Client: The target is the polyhydroxyalkanoic acid system protein from Planctomycetia.

Target sequence: MMIRWGRCLCCLGEDGRMPEFKTEVAHELGRDQAVDRLKEFVDQVQNQFQGQLDAADGAWAGHVLDFSLEASGVSITGQLIVEETRARVAGKLPLMALPMRGMIERQIAQQLQTALG

Starting minibinder: PEYEEAAEEADPEMYRIVEYYFYRAQRRIQGKSPEEMIRIAIEAIRELRRALERYMRRKGRRRRSRRLIIVALIIFLILLLLAAAANALKLKNQ

Backbone model:
Amino acid sequence: MMIRWGRCLCCLGEDGRMPEFKTEVAHELGRDQAVDRLKEFVDQVQNQFQGQLDAADGAWAGHVLDFSLEASGVSITGQLIVEETRARVAGKLPLMALPMRGMIERQIAQQLQTALG
Amino acid sequence: PEYEEAAEEADPEMYRIVEYYFYRAQRRIQGKSPEEMIRIAIEAIRELRRALERYMRRKGRRRRSRRLIIVALIIFLILLLLAAAANALKLKNQ
Repeated sequence: MMIRWGRCLCCLGEDGRMPEFKTEVAHELGRDQAVDRLKEFVDQVQNQFQGQLDAADGAWAGHVLDFSLEASGVSITGQLIVEETRARVAGKLPLMALPMRGMIERQIAQQLQTALG
Repeated sequence: PEYEEAAEEADPEMYRIVEYYFYRAQRRIQGKSPEEMIRIAIEAIRELRRALERYMRRKGRRRRSRRLIIVALIIFLILLLLAAAANALKLKNQ
């Protein structure tokens, strides 16, 4: 193994191999109220997941949330983009989660709709 | 082209099994305390694990099926907890 001391081998972008997911939901709150509601949702997620997840993180930059959920080496990461009449989610899944991509998209959309409705 | 993406990730029988146990657990969690929600979630995970193990045996997919089942169970837990958080927020804002 000639690359043990090497560089750049880790640069092959594990992000590039991860399956993607995306979904969106409509809302009628307007962007600012939707952001406020989703900040409360993120707080609730962190409270509910206390001790159950290795990480449940989110960082807001205006109306964009960068999120990361991790449990036992399984992670779901991505962005939630809040707009005036909709919220859009796009992210990455571990490869072995690919058979469940449709359910992940559906359930994220349903829970966002519940939080925003 | 677009249907190719759906077909590639589709395993309709596995999807249906996971969906059945998710829907059942979600209904049972409604109106429950946090401790009861966790207990219900753990029971649902155990039931789903047994169902997925049985399914994988029928399909002859022993190779790496254990890791796939574990990933599915963890994702199932994550999604169920998201549902619980959304419901808690909904009740708080009523």

Consultant: Nothing here is measured; all structures and effects on binding are a model's predictions.

Client: What would you expect if Phe22Tyr/Val71Ala/Leu82Met were applied to the binder?

Consultant: Expect much weaker binding. Tyr22 adds a hydrogen bond to target Gln107, but the binder's smaller Ala71 loses target Ala97, and Met82 leaves target Val45 and Phe49 for Ile108 and Gln111. Disturbed hydrophobic packing may be the cost, though no single replacement can be blamed.

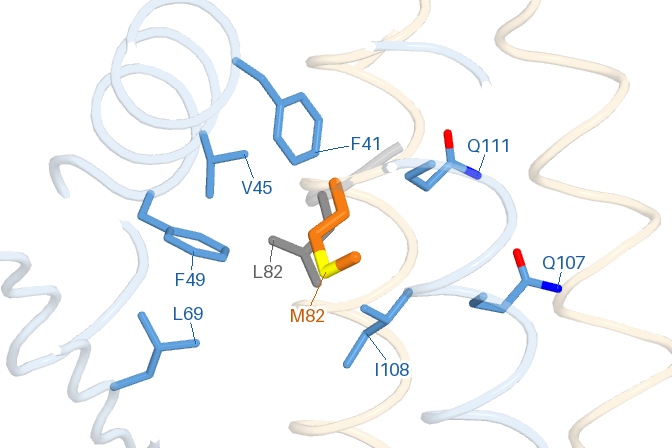
Leu82Met near target Val45, Phe49, Ile108 and Gln111, with the old side chain gray, the new one orange and target residues blue. Only one of the repeated predictions is pictured each time, with dashes for its possible hydrogen bonds; the discussion ignores those that don't recur across predictions.

Client: Determine whether binding rises after Ile38Val.

Consultant: No, predicted binding stays flat. Ile38 only grazes target Gln52 and valine makes no lasting contact, so there seems little to lose.

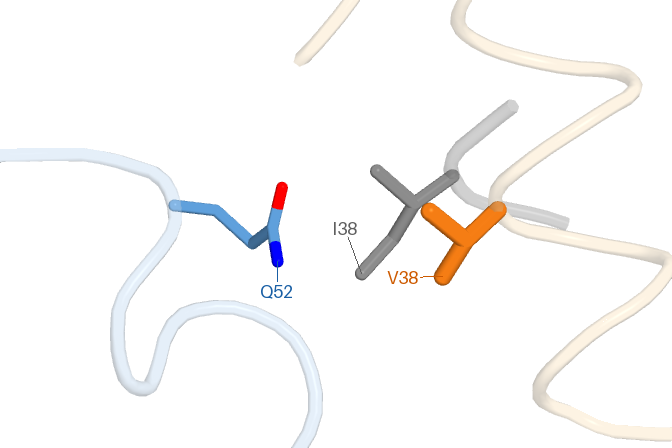
Ile38Val beside target Gln52.

Client: Does the Arg64Trp/Ile74Leu/Leu89Gln mutant lose affinity?

Consultant: Yes, a large loss is predicted. Trp64, like the arginine, hardly reaches target Met96, and Leu74 loses target Ala71. Gln89 hydrogen-bonds to target Glu40 but puts a polar amide against Phe41 and Ala115, which probably prefer leucine.

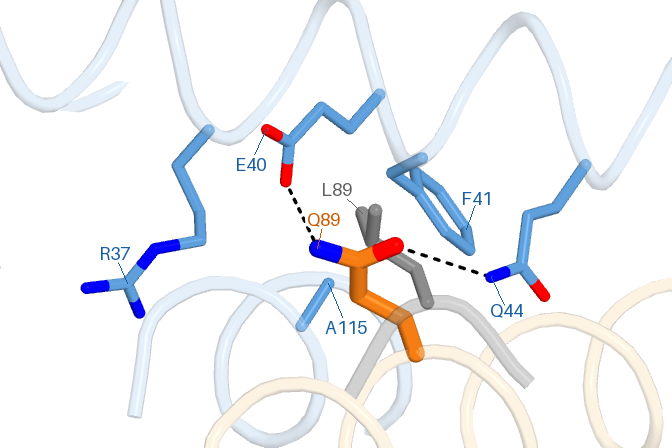
Leu89Gln among target Glu40, Phe41 and Ala115.

Client: With Glu9Asp/Ile78Val/Leu79Glu, does the binder become less sticky?

Consultant: Yes, less sticky in the model. Position 9 has no stable contact either way, and Val78 rests on target Leu69. Glu79 hydrogen-bonds to the backbone of target Ile104, but placing a charge against Met103 and Ile104, where leucine sat, plausibly costs more.

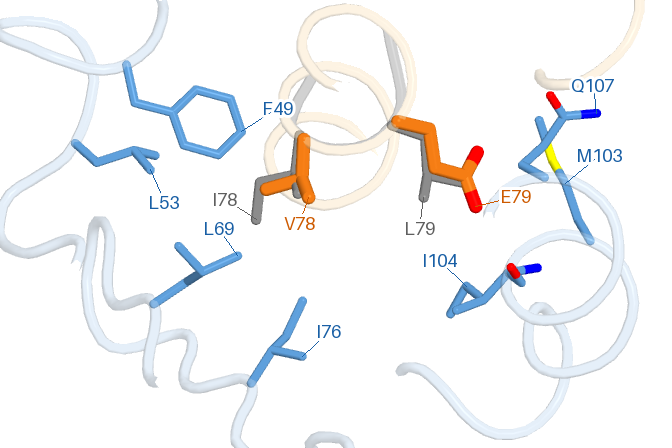
Leu79Glu and Ile78Val with target Leu69, Met103, Ile104 and Gln107.

Client: What would you expect from Leu81Ala?

Consultant: Expect stronger binding, and this mutant becomes the parent sequence. Alanine, on helix 4, gives up target Gln52 but keeps Phe49, which binder Ile38 and Ala41 now also reach. Binder Ile74 gains target Ser72. Removing bulk apparently lets helix 3 close around the aromatic ring.

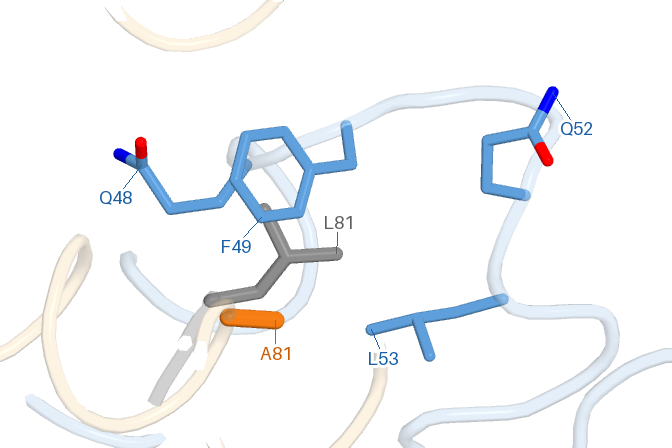
Leu81Ala beside target Phe49 and Gln52.

Client: Does binding rise after Ile78Thr/Leu79Asn/Ala84Asn?

Consultant: No, predicted binding falls sharply. Thr78 trades target Leu69 and Ala71 for Phe49, Asn79 loses target Met103 and Ile104, and Asn84 stays on target Gln48. Helix 3 also loses its new hold on Phe49. These polar side chains probably cover the hydrophobic surface poorly.

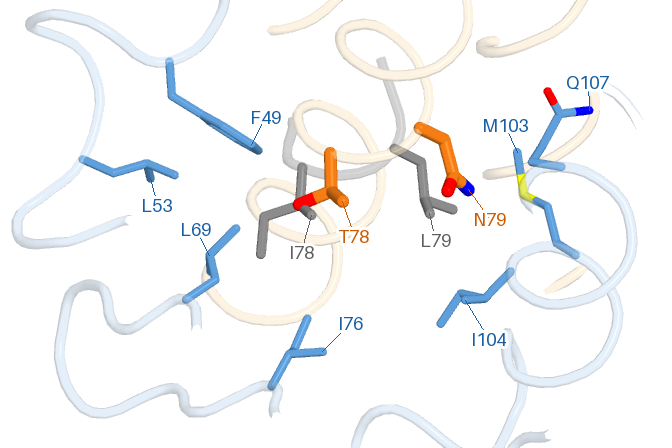
Ile78Thr and Leu79Asn with target Phe49, Leu69, Met103 and Ile104.

Client: Does the Ile75Tyr/Ala81Glu/Ala84Gln mutant lose affinity?

Consultant: Yes, computed affinity drops steeply. Tyr75 gains contacts, including a hydrogen bond to the backbone of target Ser75, but loses Met100. Glu81 puts charge against target Phe49, which binder Ile38 no longer reaches, and Gln84 loosens from target Gln48. Crowding or misplaced polarity could be responsible.

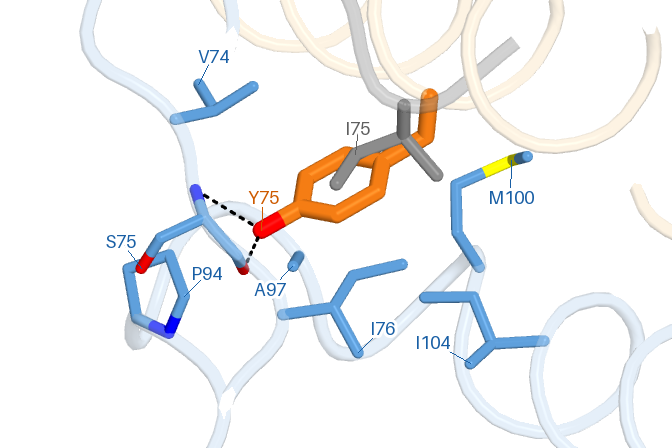
Ile75Tyr among target Val74, Ser75, Ile76 and Met100.

Client: With Ile38Val on the current parent sequence, is the binder less sticky?

Consultant: No, it is predicted to be about equally sticky. Position 38 now lies against target Phe49, and the shorter valine keeps that contact.

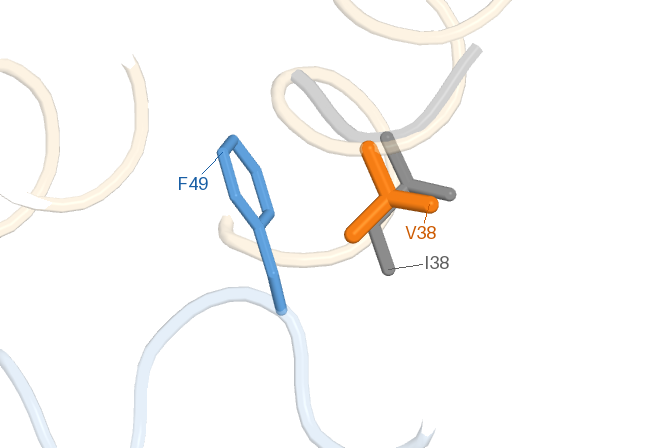
Ile38Val beside target Phe49.

Client: What would you expect from Glu19Ile?

Consultant: Expect weaker binding. Isoleucine still touches target Met103 but cannot form glutamate's salt bridge with target Arg106. As this replacement stands alone, the lost charge pair is the likeliest cause.

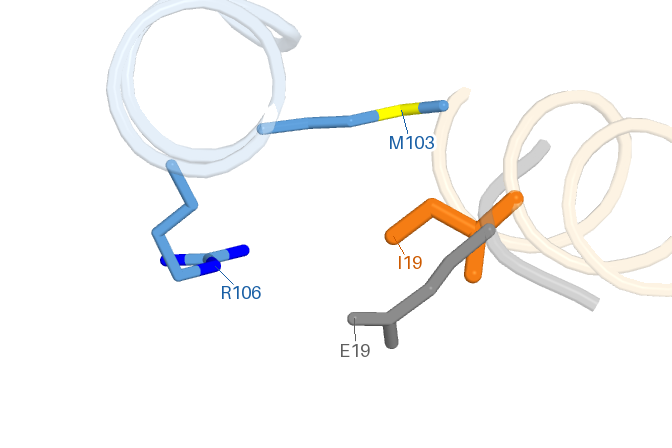
Glu19Ile with target Met103 and Arg106.

Client: Determine whether binding rises after Glu8Asp/Phe76Tyr/Ala84Ser.

Consultant: No, it falls in the model. Position 8 stays off the target, Tyr76 loses a faint touch on target Met100, and Ser84 shifts from target Gln48 to Phe49, which binder Leu80 leaves. These small changes do not clearly explain the loss.

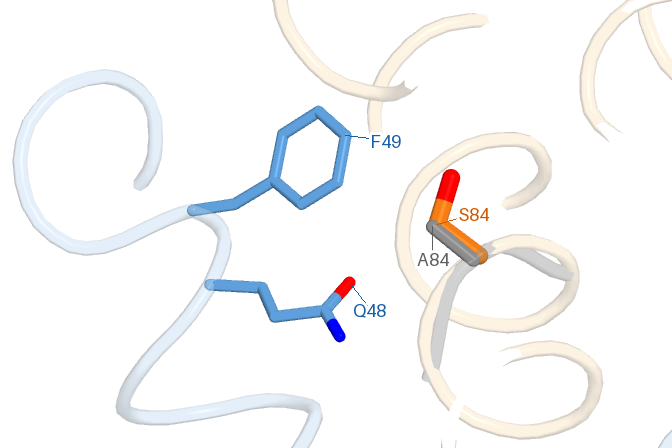
Ala84Ser near target Gln48 and Phe49.

Client: Does the Leu89Asn mutant lose affinity?

Consultant: Yes, predicted affinity is lost. Leucine nestles against target Arg37, Glu40, Phe41 and Ala115, while the polar asparagine only skims them. Despite its charged neighbours, this site seems to want a hydrophobic side chain.

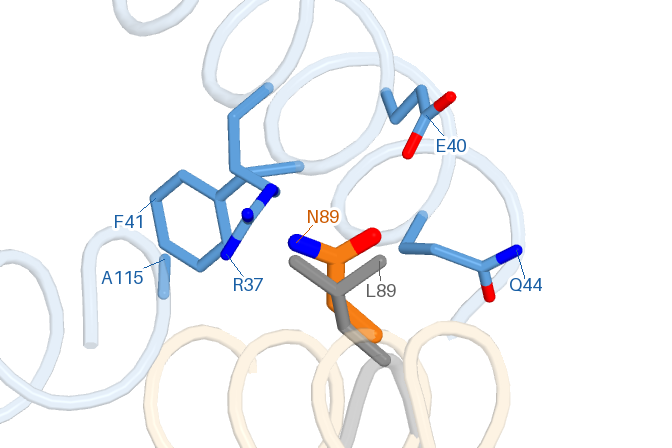
Leu89Asn among target Arg37, Glu40, Phe41 and Ala115.

Client: With Ala83Ile, does the binder become less sticky?

Consultant: Yes, less sticky by prediction. Position 83 still meets target Gln111, but binder Tyr15 and Tyr23 lose their hydrogen bonds to the target's Met103 backbone and Gln107. The added bulk may nudge helix 2 out of place.

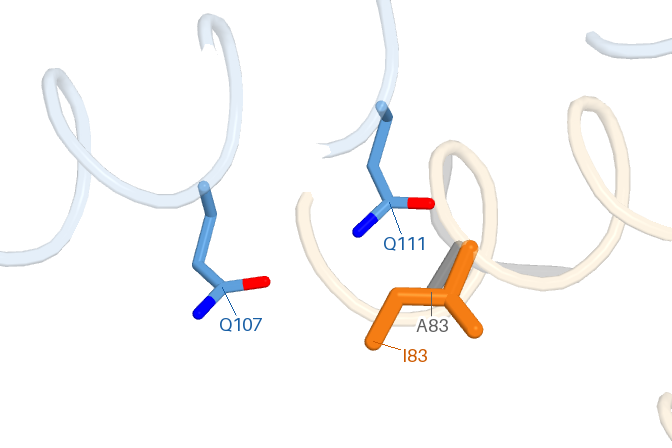
Ala83Ile near target Gln107 and Gln111.

Client: What would you expect from Val71Thr/Ile74Ala/Leu80Met?

Consultant: Expect stronger binding, and all three replacements enter the parent sequence. Thr71 keeps valine's contacts with target Val74, Met96 and Ala97. Binder Ala74 gives up target Ser72, and Met80 eases off target Phe49. Meanwhile binder Ile78 gains target Glu70 and Ile76, and binder Pro34 gains target Gln48. Trimming position 74 may let helix 4 settle closer, but its effect is not isolated.

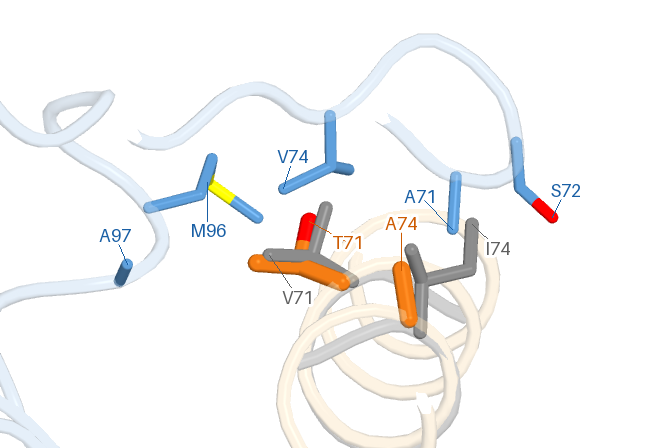
Val71Thr and Ile74Ala with target Ala71, Ser72, Val74, Met96 and Ala97.

Client: Does binding rise after Tyr15Met/Ile45Val/Thr71Val?

Consultant: No, computed binding stays about level. Met15 lacks tyrosine's hydrogen bonds but still covers target Met100 and Met103, and binder position 45 is off the interface. Val71 touches the same residues as threonine, hinting that the hydroxyl is not essential to the previous gain.

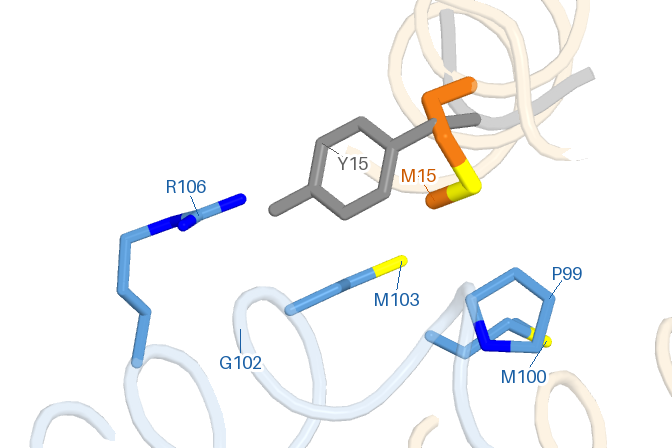
Tyr15Met near target Met100, Met103 and Arg106.

Client: Does Ile38Val cost affinity on this parent sequence?

Consultant: No, predicted affinity is preserved. Valine keeps target Phe49 and releases Gln52, which binder Ile42 picks up, perhaps compensating.

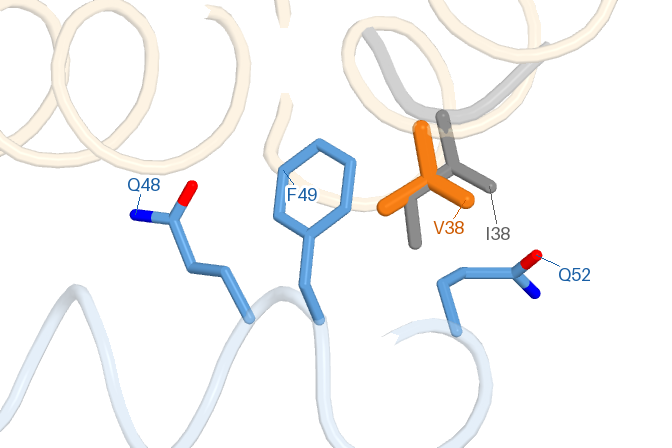
Ile38Val with target Gln48, Phe49 and Gln52.

Client: With Ile38Val/Ile42Met/Lys90Val, is the binder less sticky?

Consultant: No, about as sticky in the model. Met42 takes over target Gln52 from position 38, and Val90 just brushes target Thr114. Binder Tyr15 loses its hydrogen bonds, possibly offset by a new one from the backbone of binder Ala85 to target Gln48.

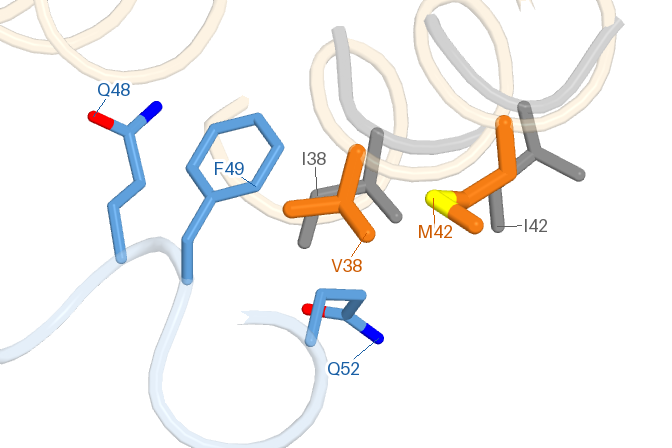
Ile38Val and Ile42Met with target Gln48, Phe49 and Gln52.

Client: What would you expect from Tyr55Arg/Leu82Ile/Leu89Ile?

Consultant: Expect roughly unchanged binding. Position 55 makes no lasting contact. Ile82 swaps target Val45 for Leu69 while keeping Phe41 and Gln111, and Ile89 adds target Arg37 and Gln44. Both remain hydrophobic, which probably explains the tolerance, although binder Tyr15 again loses its hydrogen bonds.

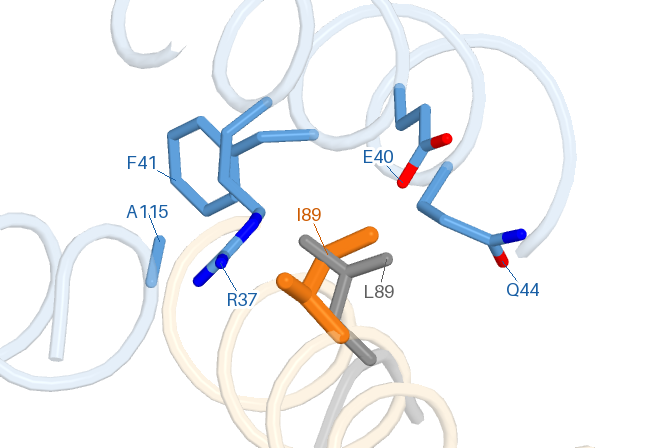
Leu89Ile among target Arg37, Glu40, Phe41, Gln44 and Ala115.

Client: Determine whether binding rises after Tyr15Asp/Ile78Met/Ala88Arg.

Consultant: No, it is predicted to stay flat. Asp15 forms a salt bridge with target Arg106, Met78 adds target Val74, and Arg88 lies along target Gln44 and Gln48. However, binder positions 15 and 75 lose target Met100, and Leu79 loses target Ile104, so the gains and losses may cancel.

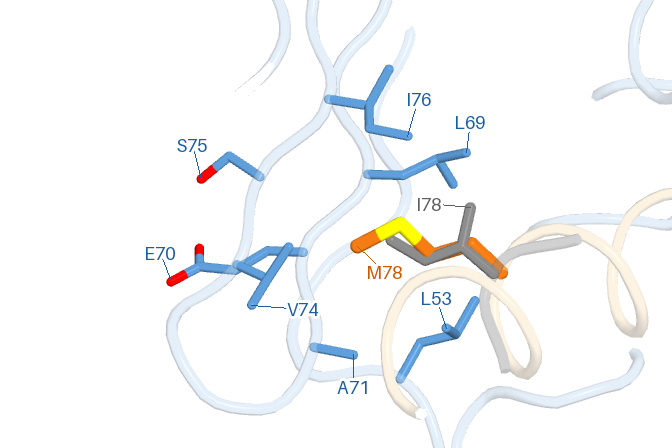
Ile78Met with target Leu69, Glu70, Ala71, Val74 and Ile76.

Client: Which design comes out best overall?

Consultant: The one carrying Val71Thr/Ile74Ala/Leu80Met/Leu81Ala, which is predicted to bind better than the start and has a confidently modelled interface.

Its sequence: PEYEEAAEEADPEMYRIVEYYFYRAQRRIQGKSPEEMIRIAIEAIRELRRALERYMRRKGRRRRSRRLIITALAIFLILMALAAAANALKLKNQ

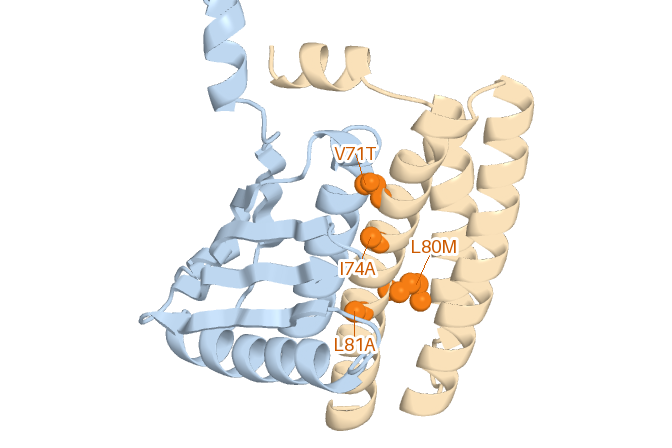
The final complex, with the target pale blue, the binder pale orange and side chains that differ from the start as orange spheres.

Client: What does this target want from a binder?

Consultant: The predictions favor a hydrophobic face on helix 4. That means Ile75 against target Val74, Ile76, Met100 and Ile104, Ile78 against target Leu69 and Ile76, Leu79 against target Met103 and Ile104, and leucine or isoleucine at 82 and 89 around target Phe41. Between these they favor small side chains: alanine at 81, leaving room for helix 3 at target Phe49, alanine at 83, and possibly at 74 and 84.

On helix 2 they favor Glu19 paired with target Arg106, while position 15 tolerates variety, and helix 3 accepts isoleucine or valine at 38. They argue against bulk at 81 or 83, polar residues at 89 and, from combined mutants only, polar residues at 79. A new hydrogen bond is no reason by itself to give up hydrophobic packing.